Client: The target is a DUF4183 domain-containing protein from Bacillales, possibly just one domain of it.

Target sequence: MQGPQGPQGPQGERGATGTVIIPDIIILPTVQRYFHVITEDTQTQVTFPANAFTNDEGTPITAFLDIGPNSYSNLYINGILQEGGIYLLNESALTIIFNNQDIFSGTPIIIEIVRFLAQVIA

Starting minibinder: SSKKELVQLAQETLEEVMRKAQEEEAKLKKQIMEVKKQIEKNPGDKELQQKEADLYAQVSEISENAPHRGIMAALEAARKQAEADAANQ

The predicted pose of the binder on its target:
Amino acid sequence: MQGPQGPQGPQGERGATGTVIIPDIIILPTVQRYFHVITEDTQTQVTFPANAFTNDEGTPITAFLDIGPNSYSNLYINGILQEGGIYLLNESALTIIFNNQDIFSGTPIIIEIVRFLAQVIA
Amino acid sequence: SSKKELVQLAQETLEEVMRKAQEEEAKLKKQIMEVKKQIEKNPGDKELQQKEADLYAQVSEISENAPHRGIMAALEAARKQAEADAANQ
């Protein structure tokens, strides 16, 4: 897994008045992974619908529901992390738009989606 | 502000920073697609090849840094609001 970990939240400190309680806030990452194995060779732009993927439990999905303004994604082709500029991802599909190398049948594709949620530490 | 309000501020700040980065990244990817069409018409044009490389670098800078920028901005916004609340007690 190559997603970044969230930074530790700032520690509370006493304010100028001496009575400040600053709550501990943490930004918690959650991670979902989606898997597809290429069924035919490709050298150009290719689109894979979300329903071509399974999650970590091997269950087919119908959409990449965790995409949003609080998320980012990583694309792995044959276990190798790809630059962000070579693909587009939305709820319905993955499109690889800048395929610089042949991708052969049997090649695993992994999409990792990391979401961030702010929380109070109890 | 309550703890819930500070968390909401942090979440909204995170989302705004990342959303703006996602919008800029999308604009750059459209430019990459256009430059690739131009390269297809003039495949030996070194200026177009360099432009494409520069656009890839810009997308990579955004994608590598947006989560960190969003997280740091969110935590700083919450911290500053908490400090302002304490100063007004």
């Amino acid at each position: 897994m190559q997603g970044p970990q969230g930074p530790q939240g700032p520690q509370g400190e006493r304010g100028a008045t001496g009575t400040v309680i600053i709550p501990d806030i943490i930004i918690l990452p959650t991670v979902q992974r989606y898997f597809h194995v290429i069924t035919e060779d490709t050298q150009t732009q290719v689109t894979f619908p979300a329903n071509a993927f399974t999650n970590d439990e091997g269950t087919p999905i119908t959409a990449f529901l965790d995409i949003g303004p609080n998320s980012y994604s990583n694309l792995y082709i044959n276990g190798i992390l790809q630059e962000g500029g070579i693909y587009l991802l939305n709820e319905s599909a993955l499109t690889i738009i800048f395929n610089n190398q042949d991708i052969f049948s049997g090649t695993p594709i992994i999409i990792e989606i990391v979401r961030f949620l702010a929380q109070v530490i109890a | 502000s309550s703890k819930k309000e500070l968390v909401q501020l942090a979440q909204e700040t995170l989302e705004e920073v990342m959303r703006k980065a996602q919008e800029e990244e999308a604009k750059l990817k459209k430019q990459i697609m256009e430059v690739k069409k131009q390269i297809e018409k003039n495949p030996g044009d070194k200026e177009l090849q360099q432009k494409e490389a520069d656009l890839y670098a810009q997308v990579s800078e955004i994608s590598e840094n947006a989560p960190h920028r969003g997280i740091m901005a969110a935590l700083e916004a919450a911290r500053k609001q908490a400090e302002a609340d304490a100063a007004n007690q």

Consultant: Every structure and binding effect discussed here is a computed prediction, and none is a measurement.

Client: How would E25K change the binder's engagement with the target?

Consultant: It is predicted to weaken engagement. Neither Glu25 nor its lysine replacement, in the binder's first helix, makes lasting contact with the target. Elsewhere, binder Val59 gains contact with target Gly84, while binder Lys36 loses target Phe98. The charge reversal may act indirectly, but the contacts offer no clear explanation. The starting design remains our template, the best design so far.

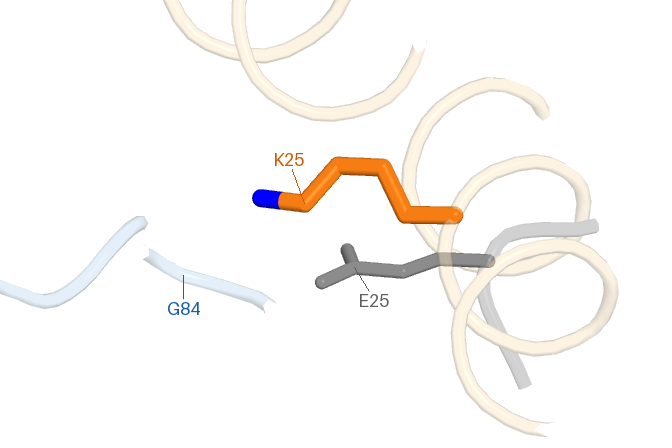
E25K is shown with target Gly84, with the old side chain in gray, the new one in orange and target residues in blue. Dashes in these pictures mark polar contacts in a single prediction; the text goes by what most predictions agree on, which may be fewer bonds.

Client: Would I71N/L75H make the binder better?

Consultant: Probably not; it looks far worse in the prediction. In the template's second helix, Ile71 rests against target Ile27 and Phe116, and Leu75 against target Ile25 and Ile27. With the mutations, the binder has no reliably predicted placement. Polar side chains probably suit these greasy strand residues poorly, since they give up hydrogen bonds to water when buried. I can't divide the blame between the two.

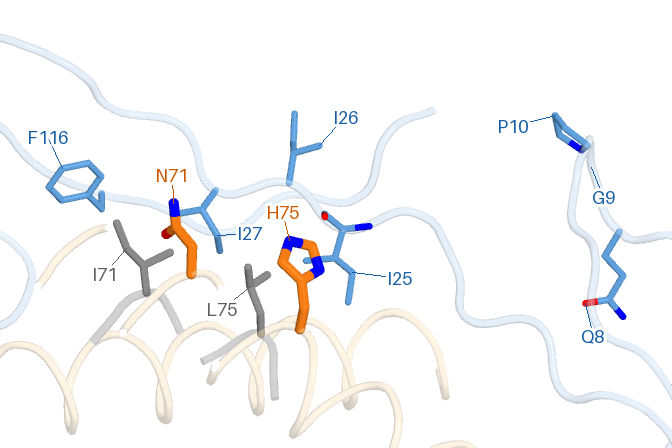
I71N/L75H is shown with nearby target residues, including Ile25, Ile27 and Phe116.

Client: Would K3Y hurt the binder's grip on the target?

Consultant: No, predicted binding holds steady. Lys3, near the start of the first helix, lies against target Pro23 and Val120. Tyrosine keeps both and adds target Pro10 as the binder shifts position. Aromatic rings often sit well against proline, but this extra contact brings no evident benefit, so the template keeps lysine.

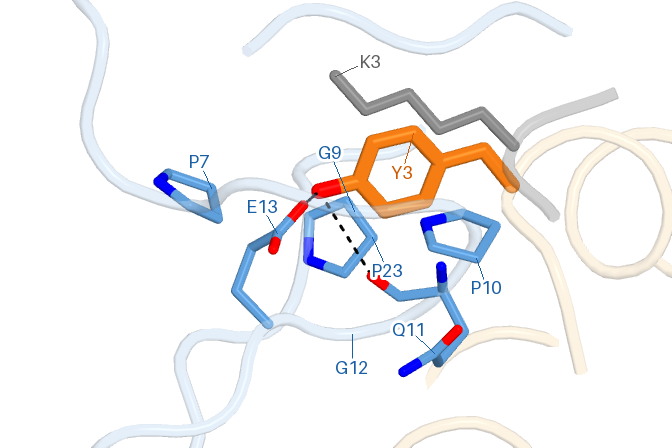
K3Y is shown with nearby target residues, including Pro10 and Pro23.

Client: Which binds more tightly, the S60T candidate or the template?

Consultant: Neither; they look equivalent in the model. Binder position 60, in the second helix, has no persistent target contact as serine or threonine, so the added methyl group seems to have little to act on. Binder Lys3 loses target Pro23 at no apparent cost.

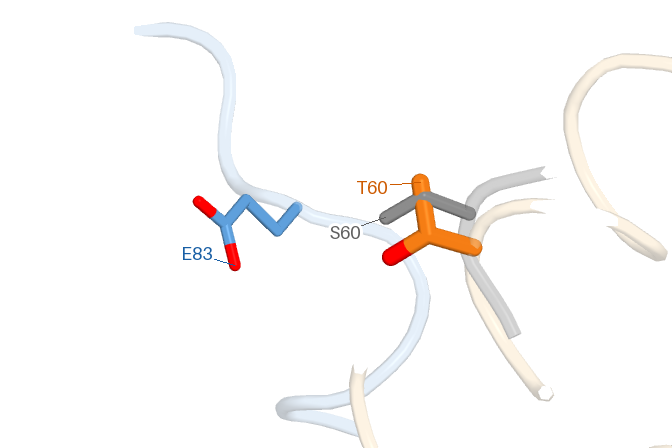
S60T is shown with target Glu83.

Client: Briefly: E15R/A82S and binding?

Consultant: The pair is predicted to impair it severely. In the binder's first helix, Arg15 still meets target Pro69 and Asn70, as Glu15 does. In the second, Ala82 sits against target Ile22, whereas Ser82 only grazes target Pro23. Binder Lys3 also loses Pro23. The charge reversal or the loss of a small nonpolar contact could matter, but this candidate doesn't separate them.

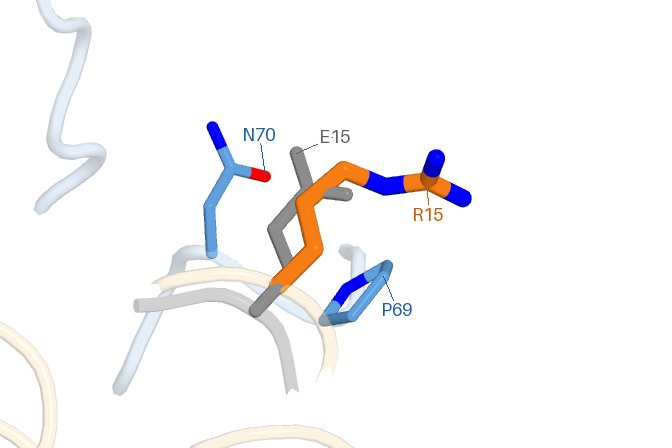
E15R, from the E15R/A82S candidate, is shown with target Pro69 and Asn70.

Client: Does E83M represent an improvement in binding?

Consultant: No; predicted binding is neither better nor worse. Binder Glu83, late in the second helix, just brushes target Ile22, and methionine does the same. A more hydrophobic side chain presumably gains little when it buries so little surface.

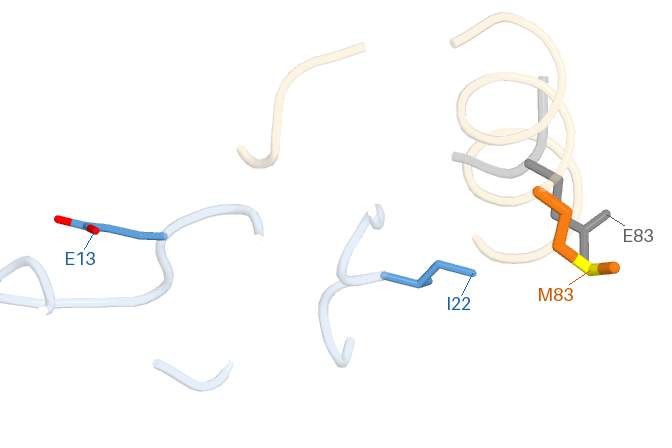
E83M is shown with target Glu13 and Ile22.

Client: How would L14M/E15S change engagement?

Consultant: The prediction is weaker engagement. In the binder's first helix, Met14 keeps leucine's contact with target Phe116 and also reaches target Ile27. The short Ser15, though, touches target Pro69 without reaching Asn70 as glutamate does. The binder shifts, and its Val7 loses target Ile25. Those losses may outweigh the new contact, although neither mutation is tested alone.

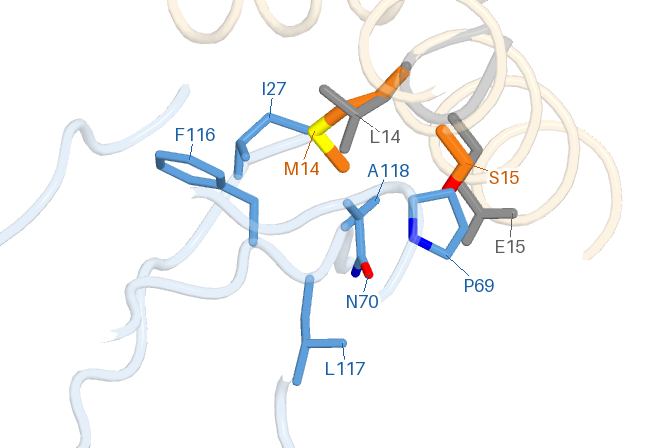
L14M/E15S is shown with nearby target residues, including Ile27, Pro69, Asn70 and Phe116.

Client: Would Q22L make the binder better?

Consultant: Probably not; the modelled binding looks worse. Gln22, in the binder's first helix, hydrogen-bonds to the backbone of target Gly68 and Ser71. Leucine has no polar group to do that and only skims those residues and Pro69. The lost hydrogen bonds are the likely cause.

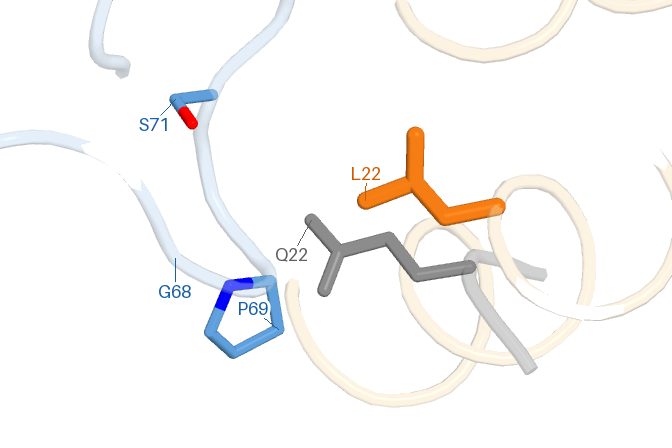
Q22L is shown with target Gly68, Pro69 and Ser71.

Client: Would Q22M hurt the grip?

Consultant: Yes, it is expected to weaken binding. Methionine is closer to glutamine in shape and settles against target Pro69, but it doesn't restore the backbone hydrogen bonds. Both replacements therefore suggest that this site needs the binder's amide group more than nonpolar bulk. Gln22 stays.

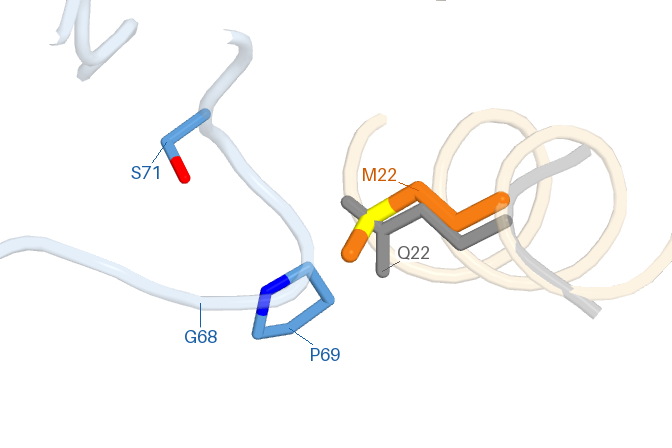
Q22M is shown with target Gly68, Pro69 and Ser71.

Client: Compare Q11R with the template: which binds more tightly?

Consultant: The template does, by a wide predicted margin. Its Gln11, in the first helix, hydrogen-bonds to the backbone of target Phe116 and Ala118 and lies against Leu117. Arginine retains only the bond to Ala118. Binder Leu14 also loses target Phe116, and binder Glu15 loses target Asn70. Glutamine's amide can both donate and accept hydrogen bonds, which suits an exposed strand backbone. Arginine's longer side chain only donates, and probably unsettles its neighbors too.

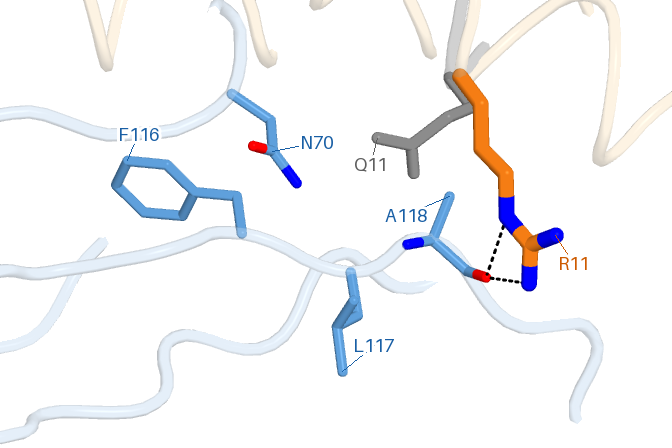
Q11R is shown with target Asn70, Phe116, Leu117 and Ala118.

Client: What does V7A/Y56M do for binding?

Consultant: It improves predicted binding. In the binder's first helix, Val7 sits against target Ile25, Ala118, Gln119 and Val120, which the smaller alanine only brushes. In the second helix, Tyr56 contacts target Gly85, while Met56 spreads across target Glu83, Gly85 and Ile86. Binder Val59 gains target Gly84, and binder Lys29 loses Gly85.

Flexible methionine may fit this short target helix better than a rigid ring, or alanine may let the binder settle differently. Neither can be credited alone. This candidate becomes the template.

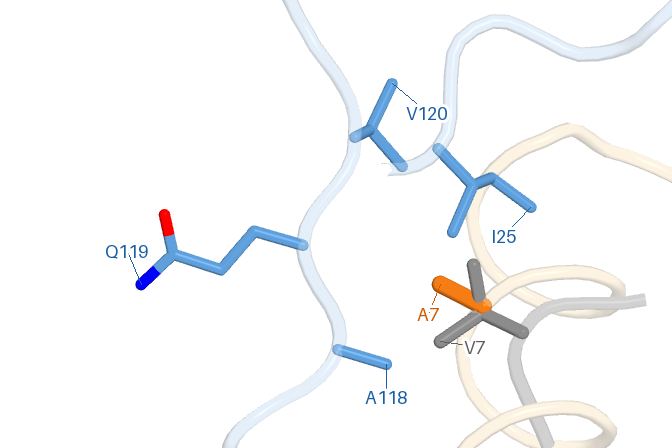
V7A, from the V7A/Y56M candidate, is shown with target Ile25, Ala118, Gln119 and Val120.

Client: Is K4E an improvement on that template?

Consultant: No; computed binding is about the same. Binder position 4, early in the first helix, makes only glancing contact with target Val120 as either lysine or glutamate. It probably sits too far toward the edge for its charge to matter.

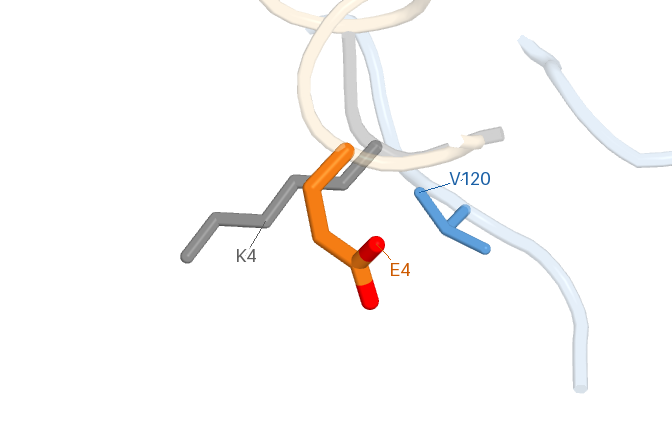
K4E is shown with target Val120.

Client: How would M72R change engagement?

Consultant: It leaves predicted engagement unchanged. Binder Met72 is next to Ile71 in the second helix, yet neither it nor arginine maintains contact with the target. Adjacent residues in a helix point in different directions, which may explain why a charge is tolerated here.

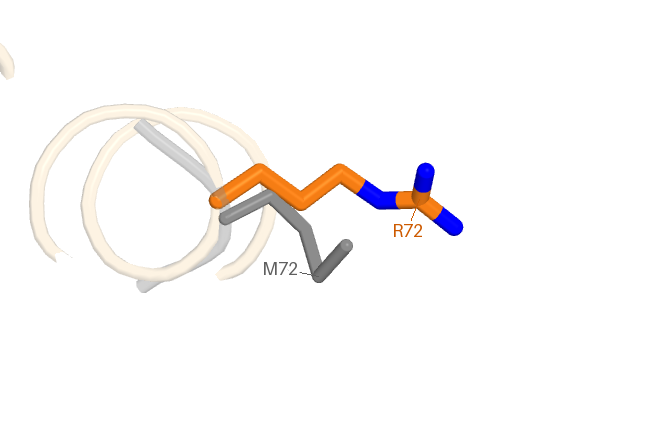
M72R is shown with no target residue close enough to be drawn.

Client: Would E40Q make the binder better?

Consultant: Probably not; it looks unchanged in the prediction. Binder Glu40, toward the end of the first helix, has no stable target contact, and glutamine makes none either. Removing the charge appears to neither create nor break anything useful.

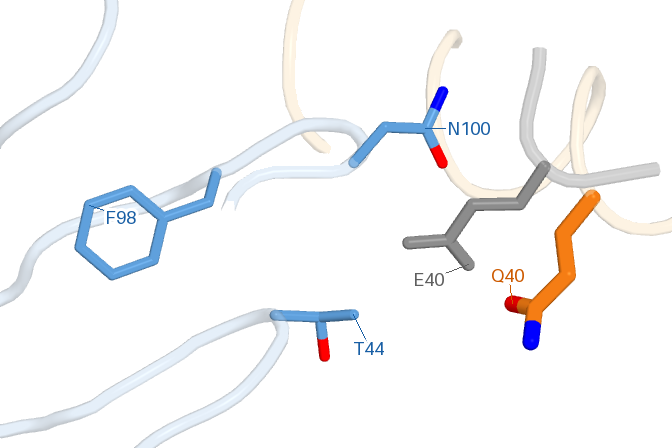
E40Q is shown with target Thr44, Phe98 and Asn100.

Client: Would L14M/L75A hurt the grip?

Consultant: No, binding should hold steady, according to the model. Binder Met14 again adds target Ile27 to its contact with Phe116. Binder Leu75 touches Ile27 in the template, while Ala75 meets target Ile21 instead. Binder Leu6 also gains target Ile22, and binder Ala7 gains target Ala118. Methionine may be covering the surface that Leu75 vacates, though that is only an inference. With no net gain, the template keeps both leucines.

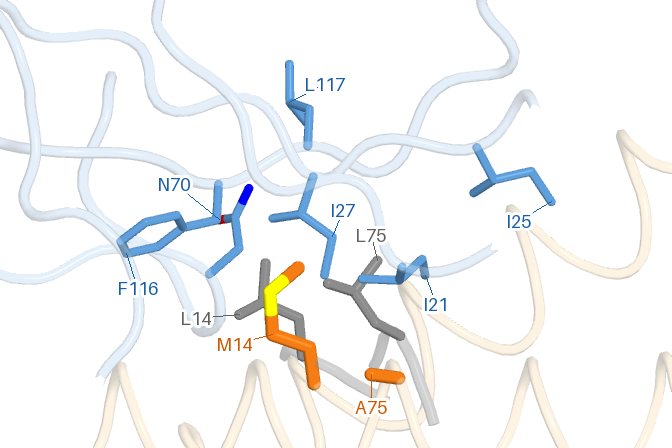
L14M/L75A is shown with nearby target residues, including Ile21, Ile27 and Phe116.

Client: Which binds more tightly, the E52K candidate or the template?

Consultant: The E52K candidate is predicted to. Binder Glu52, in the second helix, only grazes target Asn99, whereas lysine lies against target Phe98 in the same loop. Lysine's long hydrocarbon stem and positive tip both suit an aromatic ring, which plausibly explains the gain. E52K joins V7A/Y56M in the template.

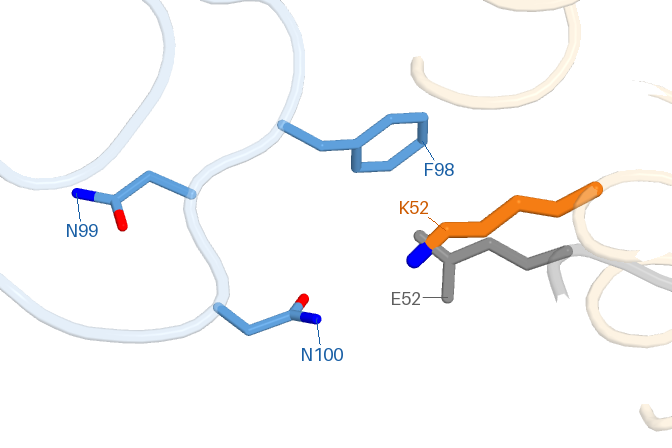
E52K is shown with target Phe98, Asn99 and Asn100.

Client: And K4E on this template: any effect on binding?

Consultant: None is predicted. As before, either side chain at binder position 4 makes only faint contact with target Val120, so the charge again seems unimportant. Lys4 stays.

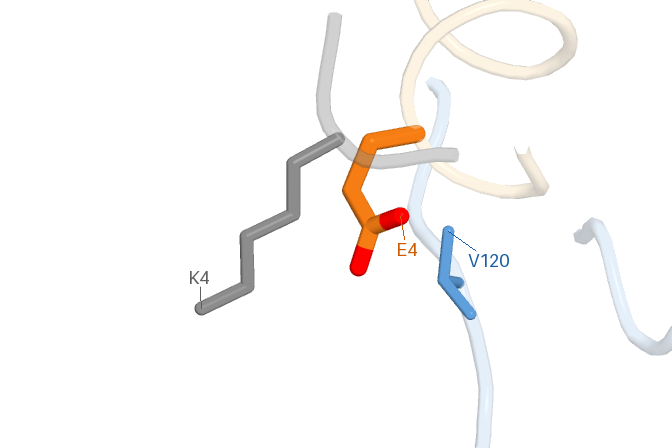
K4E, on the template carrying E52K, is shown with target Val120.

Client: Which design is best overall?

Consultant: The one carrying V7A/E52K/Y56M. Its predicted binding is far better than the starting design's, and its interface is modelled with confidence.

Final sequence: SSKKELAQLAQETLEEVMRKAQEEEAKLKKQIMEVKKQIEKNPGDKELQQKKADLMAQVSEISENAPHRGIMAALEAARKQAEADAANQ

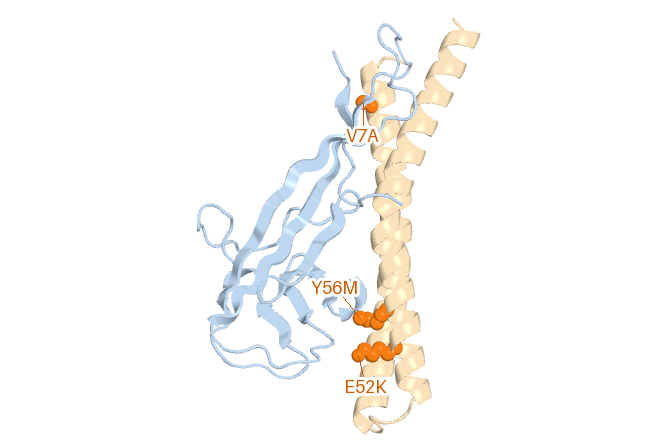
The whole final complex is shown with the target in pale blue, the binder in pale orange and the side chains that differ from the start as orange spheres.

Client: What does this target want from a binder?

Consultant: The predictions favor glutamines that hydrogen-bond to its backbone: binder Gln11 to target Phe116 and Ala118, and binder Gln22 to target Gly68 and Ser71. Binder Lys29 also bonds to the backbone, at target Gly84 and Tyr87, and binder Lys3 forms a salt bridge with target Asp24. Lys29 is untested, however, and tyrosine does as well at position 3 in the starting design.

They also favor nonpolar cover for target Phe116 and Ile27, supplied by binder Leu14, Met18, Pro67, Ile71 and Leu75. Binder Met56 and Val59 lie along the target's short helix, with Met56 favored as a pair with the small Ala7. Binder Lys52 joins Ile32 and Lys36 around target Phe98.

The predictions argue against arginine at binder position 11, leucine or methionine at 22, lysine at 25, and polar residues at 71 and 75 together. Glu15 is prudent to keep, since both candidates replacing it fare worse, though each carries another mutation. The changes tried at binder positions 4, 40, 60, 72 and 83, which have little or no target contact, make no appreciable difference to predicted binding.